Redesigning an antibody Fv against a Moraxellaceae HTH cro/C1-type domain-containing protein

The starting design was an antibody Fv that sat across helices and loops of an HTH cro/C1-type domain-containing protein from Moraxellaceae. All structures here were predicted, and the binding outcomes were computed from their interfaces rather than measured.

Target: MRFRDFILKMTPEQLEKYAKAAGTTSGYLKTHLLYGYKEPRRKLRTALVQASNGQVSEQEVLQHFGLYPVQTLPNQNGNEVAI

Starting design: VH: QVQLPESGPRLVKPSETLSLTCSVSGEPIRLDKGPYTWIRQHPGKGLEWIGNIEDPNFPDYSPSLKTRLTISIDTSKNQFYLRLNSATAADTAVYYCARLNIVRVSPREYTLAMDVWGQGTTVTVSS VL: DIVMTQSPLSLPVTPGEPASISCRSSQSLVDEDGDTLLDWYLQKPGQSPQLLIYLVSNRFSGVPDRFSGSGSGTYFTLKISRVEAEDVGVYYCMQLLDEHFTFGQGTKVEIK

Structure prediction before any mutation:
Amino acid sequence: MRFRDFILKMTPEQLEKYAKAAGTTSGYLKTHLLYGYKEPRRKLRTALVQASNGQVSEQEVLQHFGLYPVQTLPNQNGNEVAI
Amino acid sequence: QVQLPESGPRLVKPSETLSLTCSVSGEPIRLDKGPYTWIRQHPGKGLEWIGNIEDPNFPDYSPSLKTRLTISIDTSKNQFYLRLNSATAADTAVYYCARLNIVRVSPREYTLAMDVWGQGTTVTVSS
Amino acid sequence: DIVMTQSPLSLPVTPGEPASISCRSSQSLVDEDGDTLLDWYLQKPGQSPQLLIYLVSNRFSGVPDRFSGSGSGTYFTLKISRVEAEDVGVYYCMQLLDEHFTFGQGTKVEIK
Repeated sequence: MRFRDFILKMTPEQLEKYAKAAGTTSGYLKTHLLYGYKEPRRKLRTALVQASNGQVSEQEVLQHFGLYPVQTLPNQNGNEVAI
Repeated sequence: QVQLPESGPRLVKPSETLSLTCSVSGEPIRLDKGPYTWIRQHPGKGLEWIGNIEDPNFPDYSPSLKTRLTISIDTSKNQFYLRLNSATAADTAVYYCARLNIVRVSPREYTLAMDVWGQGTTVTVSS
Repeated sequence: DIVMTQSPLSLPVTPGEPASISCRSSQSLVDEDGDTLLDWYLQKPGQSPQLLIYLVSNRFSGVPDRFSGSGSGTYFTLKISRVEAEDVGVYYCMQLLDEHFTFGQGTKVEIK
């Protein structure tokens, strides 16, 4: 199952349990991991796979974070922000 | 460029629902680049985060407001919304919408930050 | 929730002099990848807040190089090397580590 789909199918309670089992929080998952811009280090990546109980493979986690490069353009103030 | 004007009634009676709209202009709503956000500021006080709305309409709420709060999004109208039930005088504030976006730090390094803010709308809860 | 505490809450300055604002978090803002999730916002009089600094020390576009951010773990500093009249307003630190974002109380910078 794709990692994004696995996260998005869960209820808030299920997501909180999953995040705790992986050693993170549901807020960090939804804020920083869901959008694929920030690849987790191996320890967290392994924990995310193990906590899924076979629903998500390590390859599927890596594929989710392989959405690089993030396309950016200068905003009205000149910083490169996602488009 | 991108703008986030807030709109809604400026006066709300106690016990009624405070309802606000954020209209996204200058781009279509994006559900894969970070959440949209509501923030408020009480008279003479600091900023308070209210909540986020993210794909697929999977909101996060401030614990203090969670039981009264609904945040939603309508991509066909390019808008997102704040509903706060059972309003009291303590909900009197300026309400801002903001975009939490992916911002580049360096080659291949990114973070989230509120890069665009609305102008704010004042809501008074009074008899 | 992570509590963000700013000091001072009011900072009168003479134009041309430096200013320093501190922000302390009730717990570490370092994530599992070693990034420290702390931003600074400025609200000028009568305006909406605007992004000033992200990820502790990175200036957002259009922010003058007289602004600098530093810190680690639970203690952070925003410095203005030479205050100008346009720098008056309220400065807020904000953490975005996990599920509930929180702002500091704000530091009001004003010309004395």

Numbering is sequential along each chain, and binder residues carry VH or VL. The VL loops covered target Y28 and H32 and set aspartates against target K38. VH met target K30, Y35 and Y37, while CDR-H3 and CDR-L2 held the target's C-terminal tail.

The first variant combined VH I102L with VL S61M, and predicted affinity decreased. VH I102 in CDR-H3 had rested against target Y37, V70 and A82, while VL S61 in CDR-L2 had hydrogen-bonded to the tail's backbone. Methionine lacks serine's hydroxyl, but no reliable pose emerged to show which change mattered.

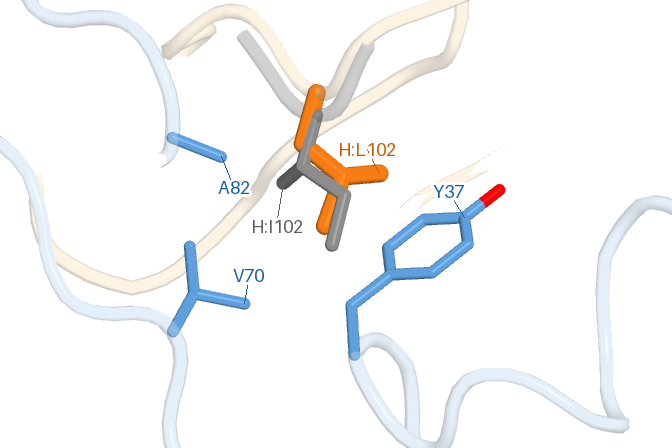
VH I102L near target Y37, V70 and A82, with the old side chain gray, the new one orange and target residues blue. The close-ups each come from a single predicted structure, whose polar contacts are dashed; the text counts only contacts that most of the models share.

With VH R30F, N101M and Y110W, predicted affinity also decreased. VH R30 in CDR-H1 had only grazed the tail. In CDR-H3, VH N101 had hydrogen-bonded to the target A82 backbone, and VH Y110 had lain against target Y37, Y68 and V70. Lost polarity or added bulk may have hurt, though the variant could not be placed with confidence.

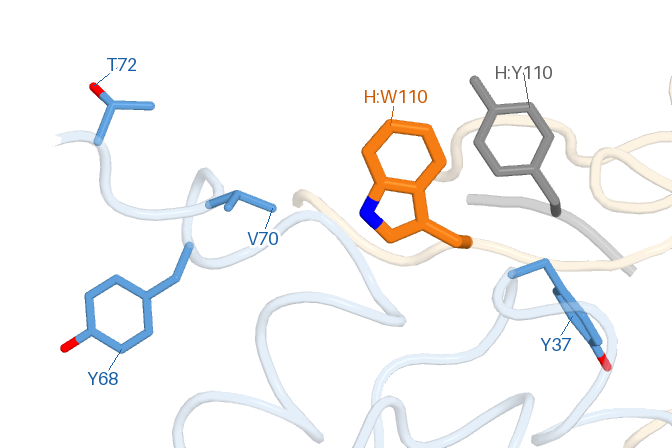
VH Y110W beside target Y37, Y68, V70 and T72.

VH N101Q plus VL S61D decreased predicted affinity and left the binding mode uncertain. Both original residues had hydrogen-bonded to the tail's backbone, where a longer amide or a new negative charge might fit poorly. The starting design stayed in place.

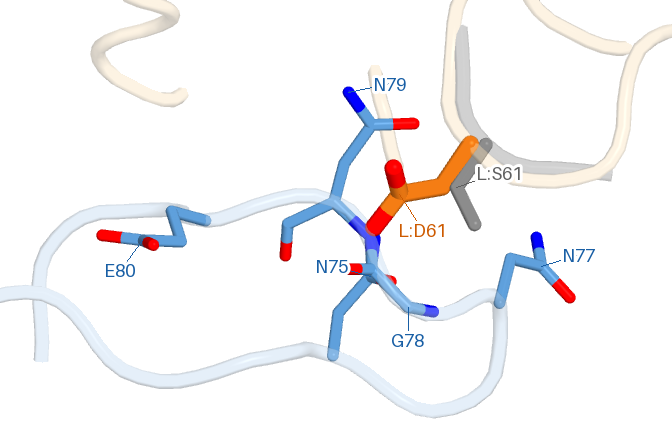
VL S61D laid onto the earlier pose, near target N77, G78 and N79.

Next came VH E54L with VL E32I, and predicted affinity increased. In CDR-H2, VH L54 lay against target Y35 as the glutamate had. In CDR-L1, VL E32 had skimmed target G23, R41 and L44, whereas isoleucine packed against target Y28 and L44. That nonpolar patch plausibly suited a hydrocarbon better than a carboxylate. Although VL Y54 lost its hydrogen bond to target N79, this became the best design so far.

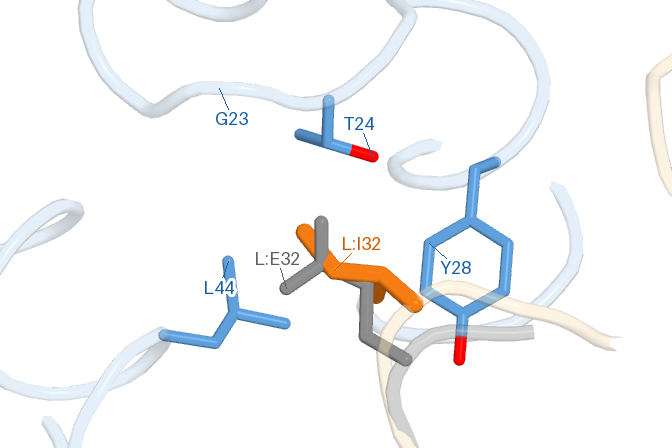
VL E32I with target G23, T24, Y28 and L44.

Adding VH L31F and VL D98V to it decreased predicted affinity. VH position 31 stayed marginal, near target R4. VL D98 in CDR-L3 had hydrogen-bonded to target T25 and touched target G27, but valine, which has no polar side-chain atoms, made no lasting contact. That loss may have outweighed a new salt bridge from VH E109 to target R41.

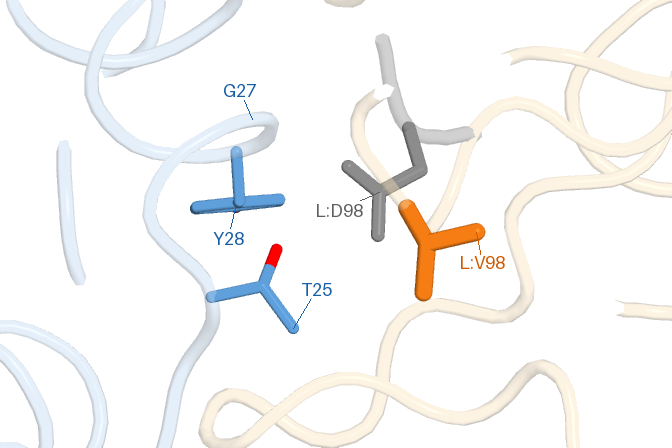
VL D98V near target T25, G27 and Y28.

The pair VL D31N and L96M decreased predicted affinity too. In CDR-L1, the neutral asparagine kept the hydrogen bond to target Y28 but gave up the salt bridge to target K38. In CDR-L3, VL L96 had held target H32 through packing and a backbone hydrogen bond, and methionine kept neither, perhaps because leucine's branched shape fitted better.

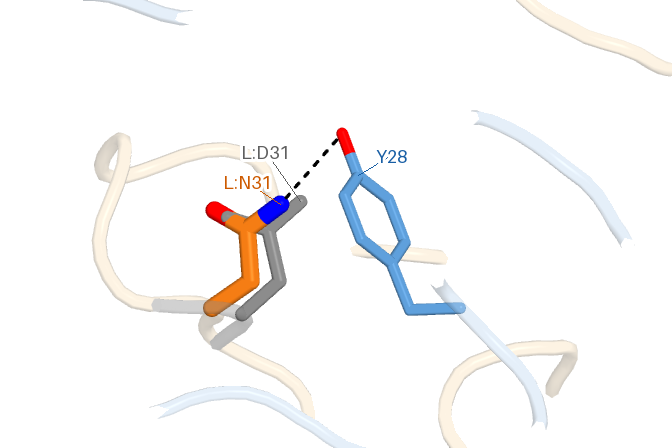
VL D31N beside target Y28, with the old binder laid onto the new pose.

When VH F58Y was tried with VL L97Y, predicted affinity decreased. VH F58 in CDR-H2 had nestled among target I7, L8, L15 and K30, and tyrosine retained only target L8. Its hydroxyl may have been unwelcome on this largely nonpolar surface. VL Y97 in CDR-L3 remained as peripheral as the leucine.

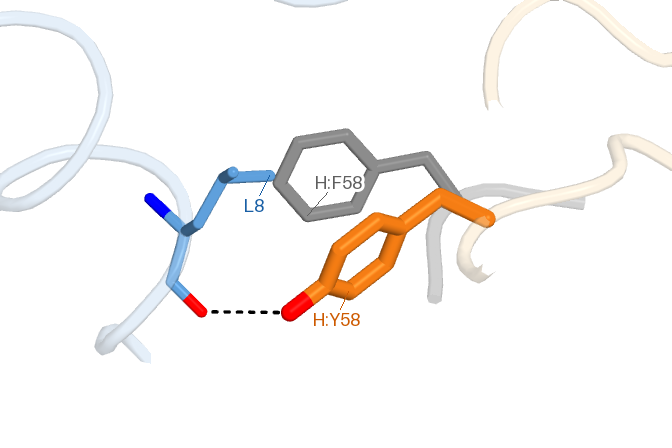
VH F58Y beside target L8, with the old binder laid onto the new pose.

A variant carrying VH F58D, VH L112I and VL D98Y showed decreased predicted affinity. It put a charge by the target L8 patch, reshaped a CDR-H3 contact with target T31 and Y37, and replaced the aspartate bonded to target T25. Any of these could have hurt, and there was no dependable pose to separate them.

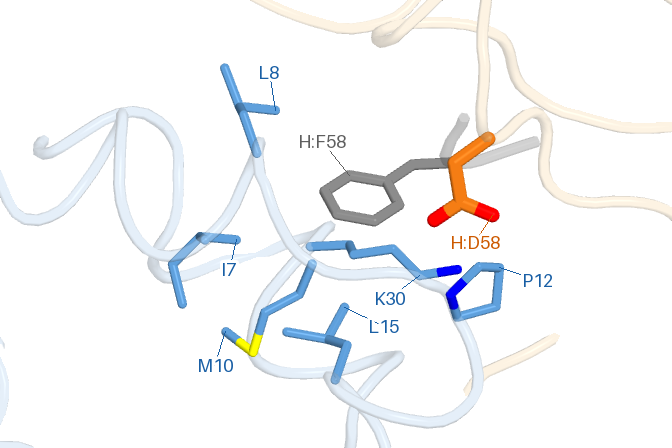
VH F58D laid onto the earlier pose, among target I7, L8, L15 and K30.

VH K33M and G34Y, together with VL D31G, left predicted affinity about the same, and none was kept. Both CDR-H1 positions still only brushed target Y35. Glycine gave up the bonds from VL D31 to target Y28 and K38, while VL D98 gained a hydrogen bond to the target Y28 backbone. The lost bonds therefore seemed dispensable, or at least replaceable.

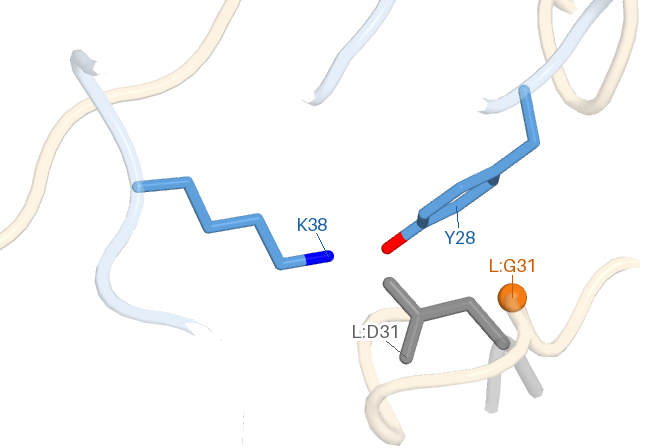
VL D31G with target Y28 and K38.

For VH F58W with VL L96T, predicted affinity decreased. Tryptophan kept most of the phenylalanine's neighbors but lost target I7. Threonine preserved the backbone hydrogen bond to target H32 without packing against it. Both replacements of VL L96 had now lost that packing, suggesting it mattered, although neither was tested alone.

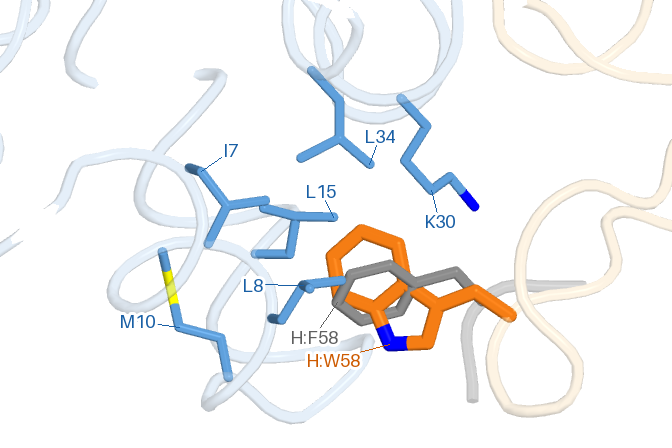
VH F58W among target I7, L8, L15 and K30, with the old binder laid onto the new pose.

Combining VH P35S and VL L37A decreased predicted affinity. VH P35 in CDR-H1 had leaned on target Y35, and VL L37 in CDR-L1 on target H32. Serine scarcely reached its partner and alanine had no stable contact, so both rings probably lost useful nonpolar cover. CDR-L1 also lost hydrogen bonds to target Y28 and R41.

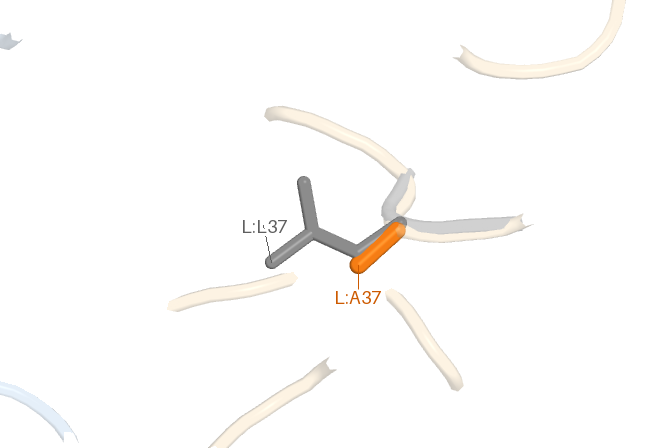
VL L37A, with the old binder laid onto the new pose and no target residue close enough to draw.

VH D55Y and VL D35E together brought a decrease in predicted affinity. In CDR-H2, VH position 55 traded packing against target L8 for a backbone hydrogen bond to target R4, and VH F58 lost target L15. The glutamate in CDR-L1 maintained the salt bridge to target K38, making the disturbed CDR-H2 packing the likelier cause.

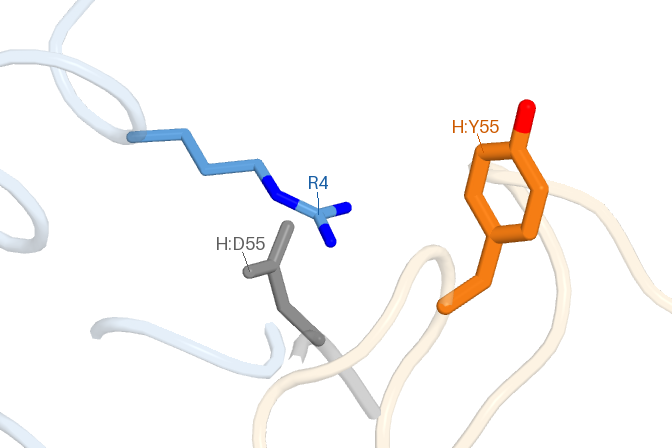
VH D55Y beside target R4, with the old binder laid onto the new pose.

With VH F58M and VL E99D, predicted affinity increased. The local contacts did not explain this: methionine kept only target L8, and the shorter acid in CDR-L3 stayed on target G27 but lost a salt bridge to target K30. Adjustments elsewhere may have helped, as VH I102 and L112 reached target G36 and VH D32 gained a backbone hydrogen bond to target Y37. Both substitutions were carried forward.

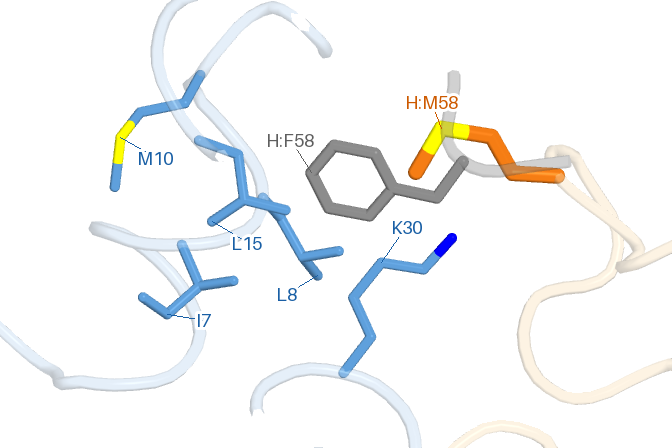
VH F58M with target I7, L8, M10, L15 and K30.

Introducing VH P56A, VL D31S and VL L37Y increased predicted affinity, giving a new best design so far. VH A56 in CDR-H2 reached target L8, whereas the proline had lacked a steady partner. VL S31 kept the hydrogen bond to target Y28 without the salt bridge to target K38. VL Y37 packed against target Y28 and H32 as leucine had, and both it and VL D33 gained hydrogen bonds to target Y28. Tyrosine's ring and hydroxyl plausibly suited these polar aromatic partners, but the pose shifted and no substitution was isolated.

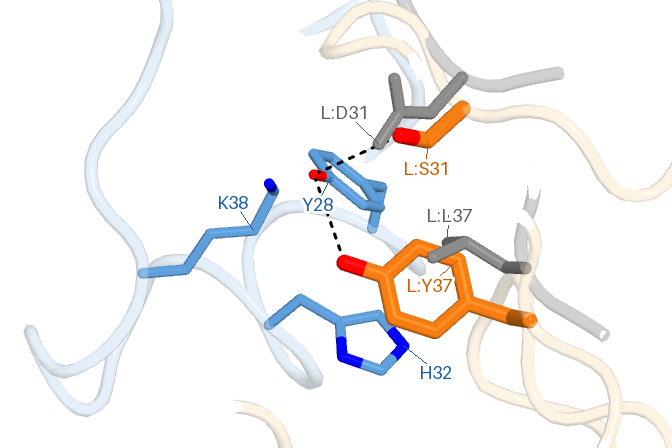
VL L37Y and D31S with target Y28, H32 and K38.

After VH P59T and VL S31D, predicted affinity was essentially unchanged, and the pair was not adopted. VH position 59 in CDR-H2 had no consistent contact either way. The restored aspartate met target Y28 much as serine had, again suggesting a tolerant position.

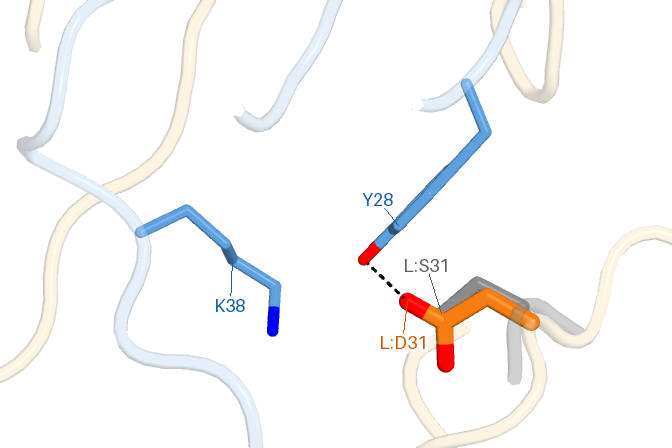
VL S31D near target Y28 and K38.

Pairing VL S31D with VH P35S instead decreased predicted affinity. The pose shifted and the aspartate regained its salt bridge to target K38, but VH S35 again lost proline's packing on target Y35. Since VL S31D had just been tolerated, removing the proline was the more probable cause.

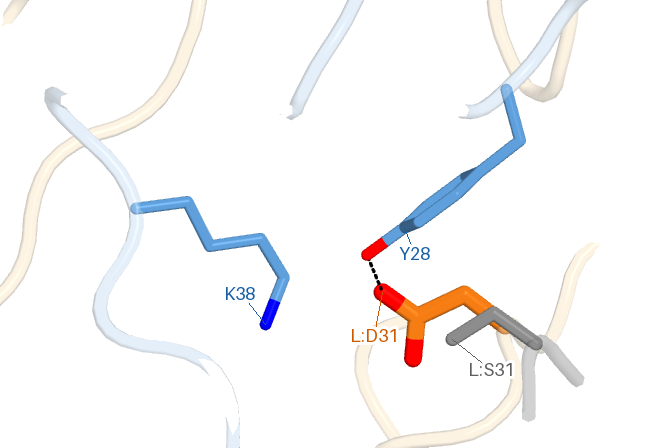
VL S31D in this pairing, with target Y28 and K38.

The substitutions VL D35K and L97F decreased predicted affinity. Lysine removed the salt bridge to target K38 and put like charges near each other, a likely penalty. VL F97 only grazed target H32, while VL D33 lost its packing on target P40 and a backbone hydrogen bond to target R41.

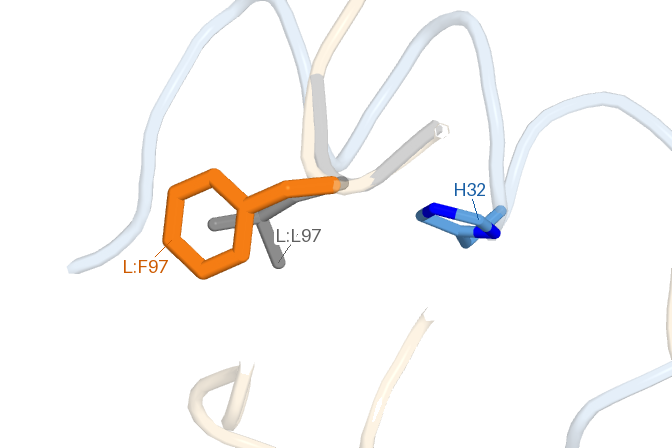
VL L97F beside target H32, with the old binder laid onto the new pose.

The best design overall carried VH E54L, P56A and F58M with VL D31S, E32I, L37Y and E99D. Its predicted affinity was far higher than the starting design's, and its confidently modelled interface no longer included the target's tail.

Final design: VH: QVQLPESGPRLVKPSETLSLTCSVSGEPIRLDKGPYTWIRQHPGKGLEWIGNILDANMPDYSPSLKTRLTISIDTSKNQFYLRLNSATAADTAVYYCARLNIVRVSPREYTLAMDVWGQGTTVTVSS VL: DIVMTQSPLSLPVTPGEPASISCRSSQSLVSIDGDTYLDWYLQKPGQSPQLLIYLVSNRFSGVPDRFSGSGSGTYFTLKISRVEAEDVGVYYCMQLLDDHFTFGQGTKVEIK

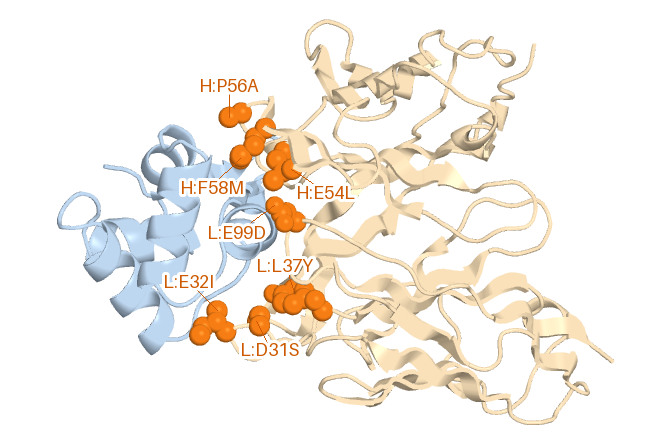
The whole final complex, with the target pale blue, the binder pale orange and side chains that differ from the start as orange spheres.

Because substitutions always came in groups, the preferences of single positions remain inferences. The predictions favored surrounding target Y28 and H32 with a nonpolar VL I32, an aromatic, hydrogen-bonding VL Y37 and a leucine at VL 96. They favored proline at VH 35 against target Y35, with hydrophobic VH I102, Y110 and L112 around target Y37. Near target L8 and K30, the preferred CDR-H2 combination was VH L54, small A56 and flexible M58. Acids supplied much of the polar framework: VL D35 for target K38, VH D60 and VL D99 for target K30, VH D55 for target R4, VL D33 for target R41 and VL D98 for target T25.

VL position 31 appeared forgiving. The predictions disfavored variants that reversed the charge at VL 35, trimmed VH P35 or VL L37, replaced VL L96 or D98, put aromatics at VL 97, or placed tyrosine, tryptophan or aspartate at VH 58. Every variant that altered CDR-H3, even conservatively, lost a reliable pose, so they also favored leaving that loop intact.